# Questions of fit between a nanobody and a TetR regulator

An aspartate, flanked in sequence by a methionine and a phenylalanine, places a negative charge on a largely helical surface of the target, a TetR family transcriptional regulator from the Terrabacteria group.

Target sequence: MNEPPQANRPMRADAQRNYASLLKTARVAVTERGADIVLEDIARSAGVAIGTLYRHFPTRQDLLEAVFLDETNELRACAGEFASAPVPLDALISWLRLQMDFAARGRSMGAAIMAAKHVPGTRIYDANKAMHEAGEVLLLRAQAAEQIRTDVHILDVIRLVYGIALVNEHASDPDGANRMLDLVIAGIRTKPSRD

Starting nanobody: EVQLVESGGGLVQPGGSLTLSCAASGFISYFALMAWYRQAPGKKRELVAGIQGYGYTNYMDSVKGRFTISRDNAKNSVYLQMNSLRAEDTAVYYCATSKAYGYNGEPSPPALWGQGTLVTVSS

Predicted structure:
Amino acid sequence: MNEPPQANRPMRADAQRNYASLLKTARVAVTERGADIVLEDIARSAGVAIGTLYRHFPTRQDLLEAVFLDETNELRACAGEFASAPVPLDALISWLRLQMDFAARGRSMGAAIMAAKHVPGTRIYDANKAMHEAGEVLLLRAQAAEQIRTDVHILDVIRLVYGIALVNEHASDPDGANRMLDLVIAGIRTKPSRD
Amino acid sequence: EVQLVESGGGLVQPGGSLTLSCAASGFISYFALMAWYRQAPGKKRELVAGIQGYGYTNYMDSVKGRFTISRDNAKNSVYLQMNSLRAEDTAVYYCATSKAYGYNGEPSPPALWGQGTLVTVSS
């Protein structure tokens, strides 16, 4: 005979609210400070005791990884939502623009995050891969609609898009990244038949 | 529930400047598209400017070089700096947020709209 879940529900609900509040506050702090987030300021801004923050996130790196994972989940969910777009190519282009945002964001979180994205077996690597697999559904839809060539692979497109984000990070031309994306799209679209 | 609240509208002479502000009452994702739309009397609502997280901005042709959109994620806010104002800029200006997929420079339909702020450019 276990005690009713009512006691657990209020504590679990409070813990979930605290965790979510800490993550949202940390996501804002990353925009301002990149990897140099200050845990005490985040706890204060979230209205959460510093001890509770440390119970969820023992180190600054743990909090940065949680931010990256949360944002990866958001982009993965966006791929699902974009799959209902009436024009599959538009969904893919929109998702690729989010990938440029994500690449820039990941760089701001510091070298450890960037390195972990490329190390198989890390949580960062696995989450990033799952997000790319969700984006592949958008590519497959565009290929099935004959908007994108069938010999195009999702990882090659993503690498091109990350390259665009990298070279435009400090560029003075605010439209350069989108012009480069337009070139990529033009290169992978199906060609009109001569018949 | 997140709400968008615009401010900064008013009456201004041609050639003048105004700054519109839009504050969100809750969390807005870094990845969301934030935009300003406007609607003049008898006209369709039209996109004026938009901004995505990596700094991609888009402007309608008639405001390029005169208007600047910016975003302050720490304050959960987006701004429209309007310079060299003209009579044809008179409209109700709306702040909006949407998921960032679009076609031919148009974002997805906004999921959330502000109430609007009136800008009147008159001698």
């Amino acid at each position: 005979m276990n005690e009713p879940p009512q006691a657990n529900r209020p504590m679990r609900a409070d813990a979930q609210r605290n965790y979510a509040s800490l993550l949202k506050t940390a996501r804002v702090a990353v925009t301002e400070r990149g990897a140099d987030i200050v845990l005490e300021d985040i706890a204060r801004s979230a209205g959460v005791a510093i001890g509770t923050l440390y119970r969820h996130f023992p180190t600054r790196q743990d909090l940065l990884e949680a931010v990256f994972l949360d944002e990866t989940n958001e982009l993965r969910a966006c791929a699902g939502e974009f799959a209902s777009a009436p024009v599959p190519l538009d969904a893919l282009i929109s998702w690729l623009r989010l990938q440029m945002d994500f690449a820039a964001r990941g760089r701001s979180m510091g070298a450890a995050i960037m390195a972990a994205k490329h190390v198989p077996g890390t949580r960062i690597y696995d989450a990033n891969k799952a997000m790319h697999e969700a984006g592949e559904v958008l590519l497959l839809r565009a290929q099935a609609a004959e908007q994108i060539r069938t010999d195009v692979h999702i990882l090659d497109v993503i690498r091109l898009v990350y390259g665009i984000a990298l070279v435009n990070e400090h560029a003075s031309d605010p439209d350069g990244a989108n012009r480069m994306l337009d070139l990529v799209i033009a290169g992978i679209r199906t060609k009109p038949s001569r018949d | 529930e997140v709400q968008l609240v615009e401010s900064g509208g008013g009456l201004v002479q041609p050639g003048g400047s105004l700054t519109l502000s839009c504050a969100a009452s809750g969390f807005i994702s870094y990845f969301a598209l934030m935009a300003w739309y406007r609607q003049a009397p008898g006209k369709k609502r039209e996109l004026v400017a938009g901004i995505q997280g990596y700094g991609y901005t888009n402007y309608m042709d008639s405001v390029k070089g005169r208007f600047t959109i910016s975003r302050d994620n720490a304050k959960n806010s987006v701004y429209l700096q309007m310079n060299s104002l003209r009579a044809e800029d008179t409209a109700v200006y709306y702040c909006a947020t949407s998921k960032a997929y679009g076609y031919n420079g148009e974002p997805s339909p906004p999921a959330l709209w502000g109430q609007g702020t009136l800008v009147t450019v008159s001698s």

That aspartate is target D101, initially touched by binder Y30, F31 and Y54. Numbering runs sequentially along each chain, without an antibody scheme. Every structure and binding effect here is a computed estimate, not a measurement. Each design mutates the parent, meaning the best design so far.

## Design 1

What do K99N and G102D do to binding?

They are predicted to impair it severely. In the parent's CDR3, K99 forms a salt bridge with target E81, and G102 grazes target D90, S94 and R97. The variant has no reliable pose. Losing the bridge or adding an acid near target D90 could be responsible.

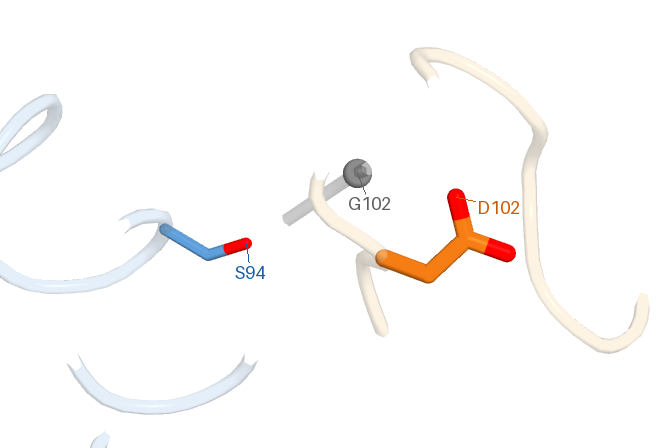
G102D beside target S94, with the old residue gray, the new orange and the target blue. Dashes in these pictures mark polar contacts in a single prediction; the text goes by what most predictions agree on, which may be fewer bonds.

## Design 2

How would binding shift with A100M and Y101E?

It is expected to change little, so the parent stays. In CDR3, methionine rests against target F82, A85, A91 and S94, where alanine made little contact. Glutamate gives up the tyrosine's packing there and its backbone hydrogen bond to target S94. Gain and loss may cancel.

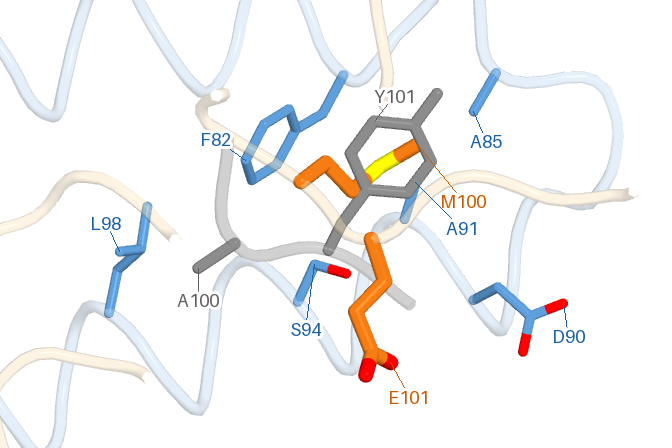
A100M and Y101E near target F82, A85, A91 and S94.

## Design 3

How does the Y54D, Y56G and K99R variant stack up against the parent?

Far behind in predicted binding, with no trustworthy pose. The parent's CDR2 tyrosines cover target M100, D101, A177 and N178. Removing both rings and putting an acid beside target D101 may hurt, though the swap at binder K99 cannot be excluded.

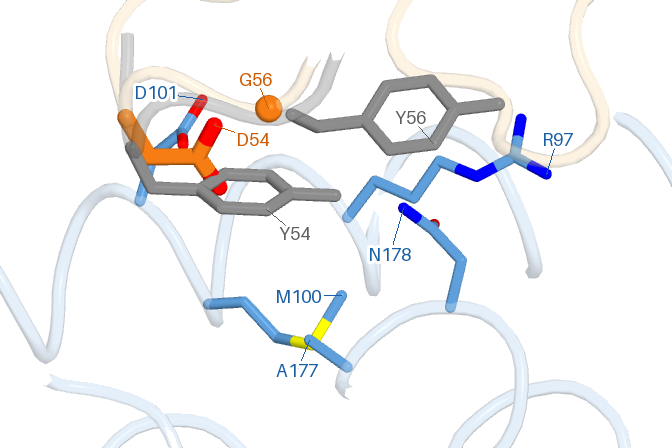
Y54D and Y56G on the parent's pose, near target M100, D101, A177 and N178.

## Design 4

What effect do Y56D and G102R have?

Modelled binding suffers greatly, and the complex becomes uncertain. Binder position 56 loses the ring that lay against target N178. Binder G102 has now been replaced by either charge in poor designs, so space there may be tight, but neither mutation is tested alone.

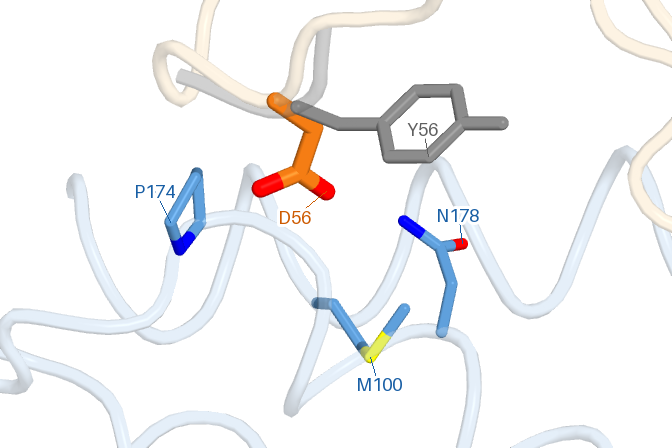
Y56D on the parent's pose, near target M100, P174 and N178.

## Design 5

How would binding shift if the binder took on Y54G?

It is predicted to strengthen greatly, making this the parent. Glycine sheds the tyrosine's packing on target M100, D101 and A177 but keeps the backbone hydrogen bond to D101. Binder F27 gains target V28, while binder Y103 leaves target D90. Less bulk or more backbone freedom may let CDR2 sit more comfortably.

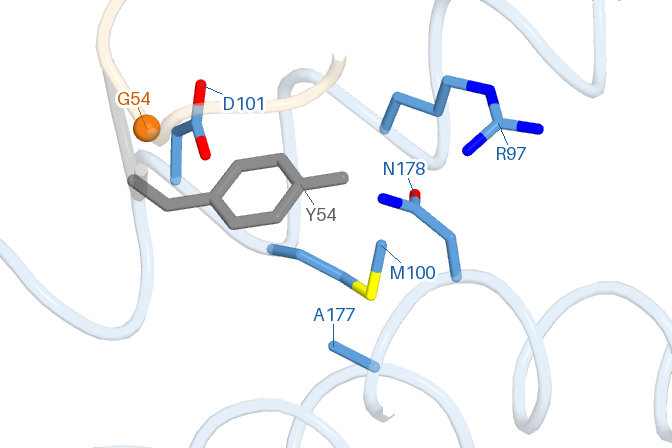
Y54G near target M100, D101 and A177.

## Design 6

Where does a variant with Y56G and Y103R stand?

Roughly level in computed binding, and it is not kept. Binder position 56 stops packing against target R97 and N178, and binder Y30 loses target D101. In CDR3, position 103 trades target I93 for D90, whose charge suits arginine and might offset those losses.

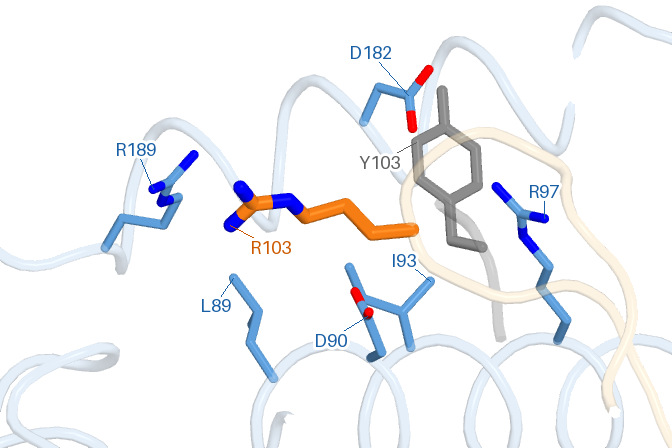
Y103R near target D90, I93 and R97.

## Design 7

What do A32N, Q52R and Y103D do to binding?

They are predicted to enhance it, and all three carry forward. In CDR2, arginine lies against target R97 and forms a salt bridge with D101, both of which glutamine only brushed. Binder Y56 moves from target R97 onto M100, D101 and A177, while binder F31 loses target R105.

Binder N32 just reaches target E74, and binder D103 loses the tyrosine's contact with target I93. The salt bridge is a plausible cause of the gain, though no variant isolates it.

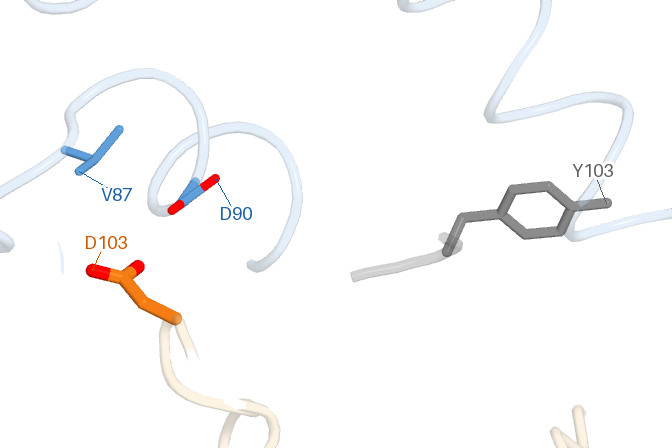
Y103D near target V87 and D90, with the old binder laid onto the new pose.

## Design 8

How would binding respond to F27Q, F31W and G54R?

It is expected to weaken sharply, and no dependable pose emerges. In the parent's CDR1, F27 lies on target K24, R27 and V28, and F31 fits among target E71, L75, D101 and F102. Glutamine removes one ring, while tryptophan and arginine may crowd the area around target D101.

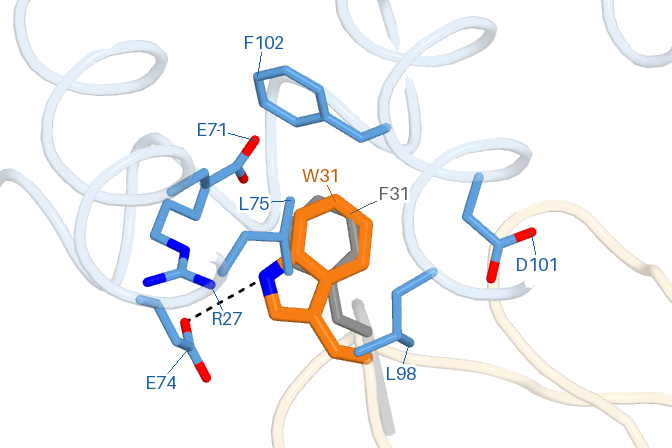
F31W among target E71, L75, D101 and F102.

## Design 9

How does the F31D and G53N variant compare with the parent?

Far behind in modelled binding, without a credible pose. Aspartate replaces a well-packed binder ring with a charge that target E71 and D101 probably repel. Asparagine also adds bulk where binder G53 skims target D101.

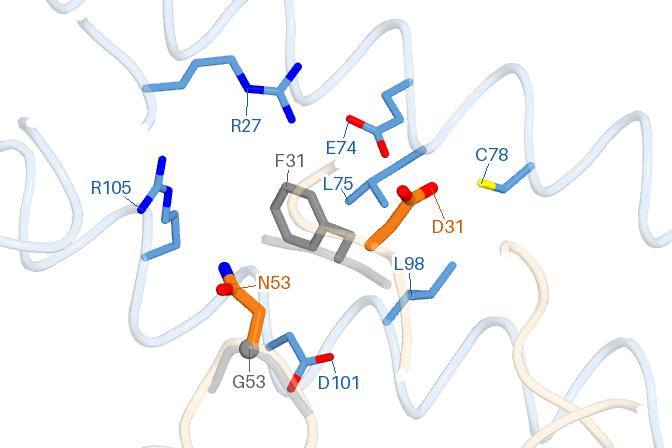
F31D and G53N on the parent's pose, near target E74, L75, L98 and D101.

## Design 10

What effect do F27P, Y56R and D103T have?

They impair predicted binding, and the pose shifts. Proline keeps target K24 and V28 but loses R27. Arginine gives up the tyrosine's packing on target M100, D101 and A177, and binder G54 and T57 lose their backbone hydrogen bonds. Threonine gains target F82, A85 and a backbone hydrogen bond with A91, apparently too little to compensate.

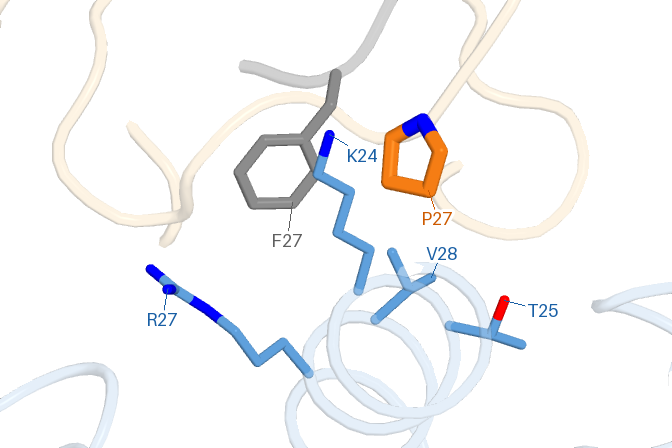
F27P near target K24, R27 and V28.

## Design 11

How would binding shift with L33Y and D103S?

It is predicted to strengthen, and this becomes the parent. Neither position, in CDR1 and CDR3 respectively, touches the target steadily before or after. Binder Y101, however, gains packing and a backbone hydrogen bond with target R97. The benefit may be indirect, perhaps through loop shape.

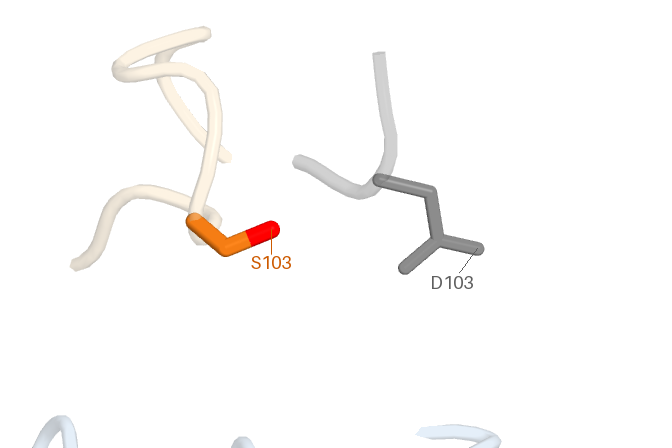
D103S, with the old binder laid onto the new pose and no target residue close enough to draw.

## Design 12

How does Y56V stack up against the parent?

Behind it in computed binding. Valine makes no lasting contact where tyrosine covered target M100, D101 and A177, and binder R52 loses its hydrogen bond to the backbone of target R97. Valine is probably too short. Glycine's tolerance in design 6 may reflect its companion mutation or the ring's different seat in that parent.

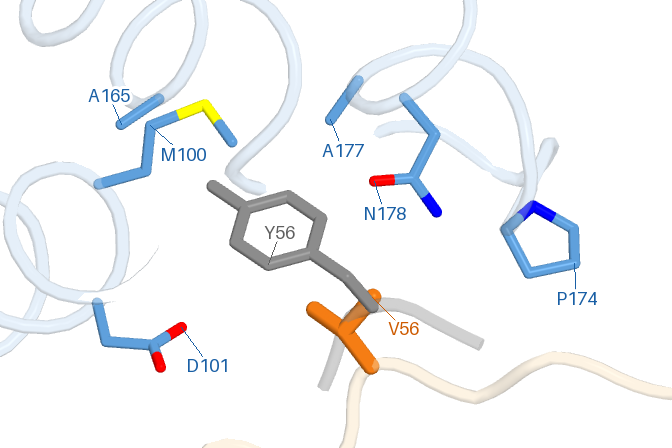
Y56V near target M100, D101 and A177.

## Design 13

What does F27D do to binding?

It is predicted to impair it severely, leaving no reliable pose. An acid might seem suited to target K24 and R27, but the binder's ring probably uses their hydrocarbon stems, together with target V28, as a nonpolar surface that aspartate cannot cover.

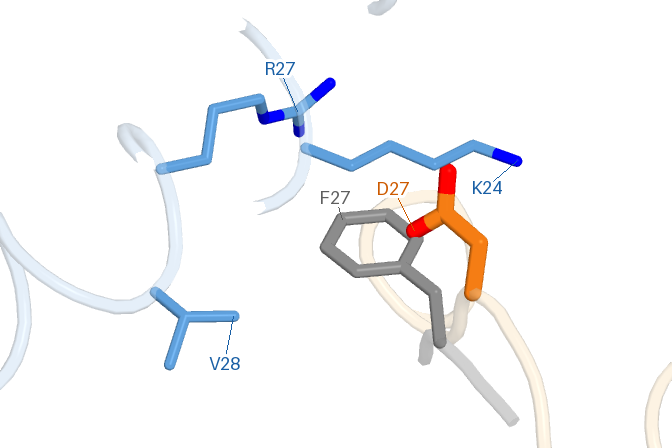
F27D on the parent's pose, near target K24, R27 and V28.

## Design 14

How would binding respond to G54R and K99Q?

It is expected to weaken greatly. Arginine reaches target A104, N168 and E169, but the backbone hydrogen bond to target D101 disappears, as does packing on that aspartate by binder Y30 and R52. Glutamine keeps target C78 but loses F82 and the lysine's salt bridge, by now with target E74. Either mutation could be costly.

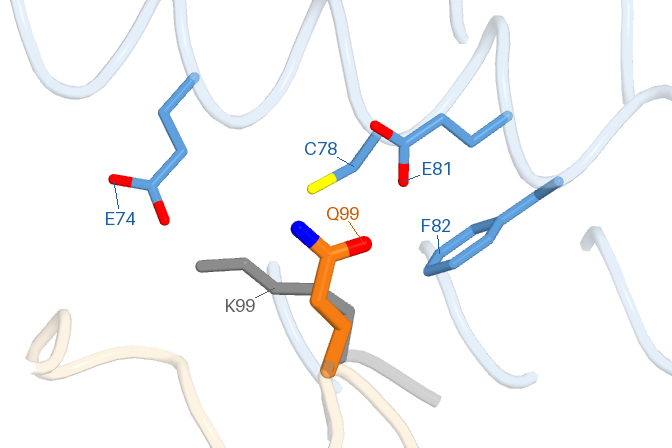
K99Q near target E74, C78, E81 and F82.

## Design 15

Where does a variant with F27P, Y56W and Y101F stand?

Far behind the parent in predicted binding. Proline again loses target R27, and tryptophan retains only target A177. Phenylalanine, lacking tyrosine's hydroxyl, still leans on target R97 but makes no hydrogen bonds to it. Binder R52 and G54 also lose hydrogen bonds, so the damage may be shared.

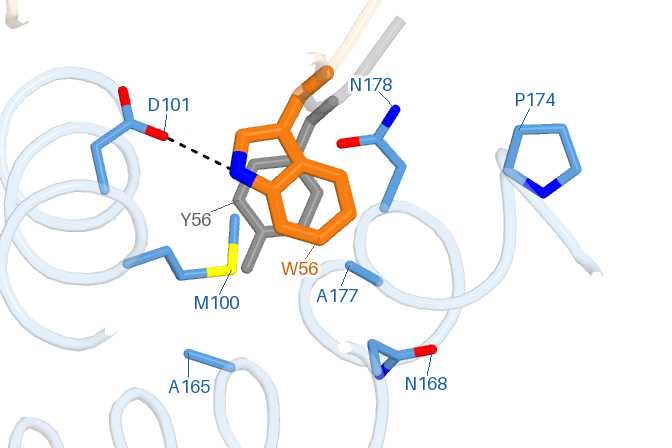
Y56W near target M100, D101 and A177.

## Design 16

What do F31L and Y56G do to binding?

Modelled binding falls steeply. Leucine rests on target E74 instead of among E71, L75, D101 and F102, while glycine leaves the tyrosine's patch and merely brushes target P174 and N178. Binder R52 and Y101 lose hydrogen bonds to target R97. Hydrophobicity alone may not suffice at binder position 31, though the mutations cannot be separated.

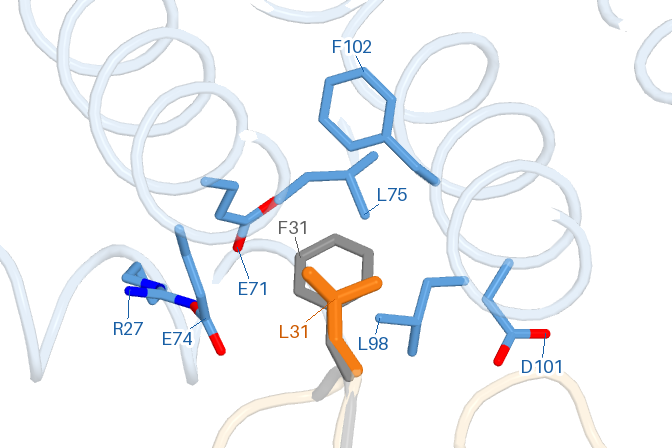
F31L near target E71, E74, L75 and F102.

## What does this target want from a binder?

The best predicted binder is design 11, far ahead of the start and differing from it by A32N, L33Y, Q52R, Y54G and Y103S.

Its sequence: EVQLVESGGGLVQPGGSLTLSCAASGFISYFNYMAWYRQAPGKKRELVAGIRGGGYTNYMDSVKGRFTISRDNAKNSVYLQMNSLRAEDTAVYYCATSKAYGSNGEPSPPALWGQGTLVTVSS

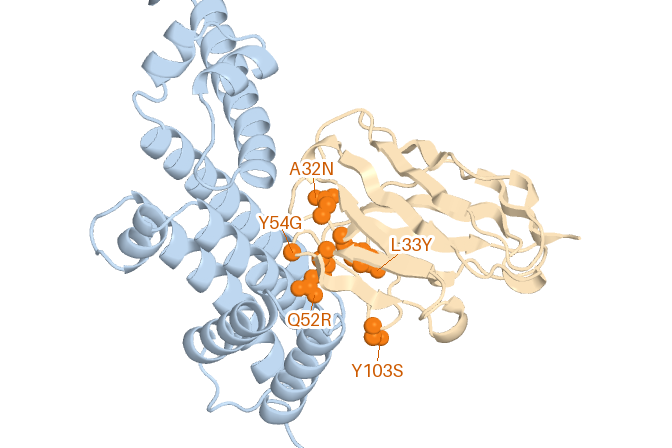
The final complex, target pale blue and binder pale orange, with side chains that differ from the start as orange spheres.

The predictions favor a CDR2 arranged around target D101: arginine at 52 for a salt bridge, glycine at 54 for a backbone hydrogen bond without bulk, and tyrosine at 56 to cover target M100 and A177. In CDR1 they favor phenylalanine at 27, against target K24, R27 and V28, and at 31, against target L75 and F102. In CDR3, the favored design pairs K99 with target E74 and Y101 with target R97.

Single mutations support the choices at binder positions 27, 54 and 56, while the rest depend on combined changes. The predictions disfavor acids in place of the binder's rings at 27, 31 and 56, bulk at 54, and new peripheral contacts that come at the expense of those around target D101.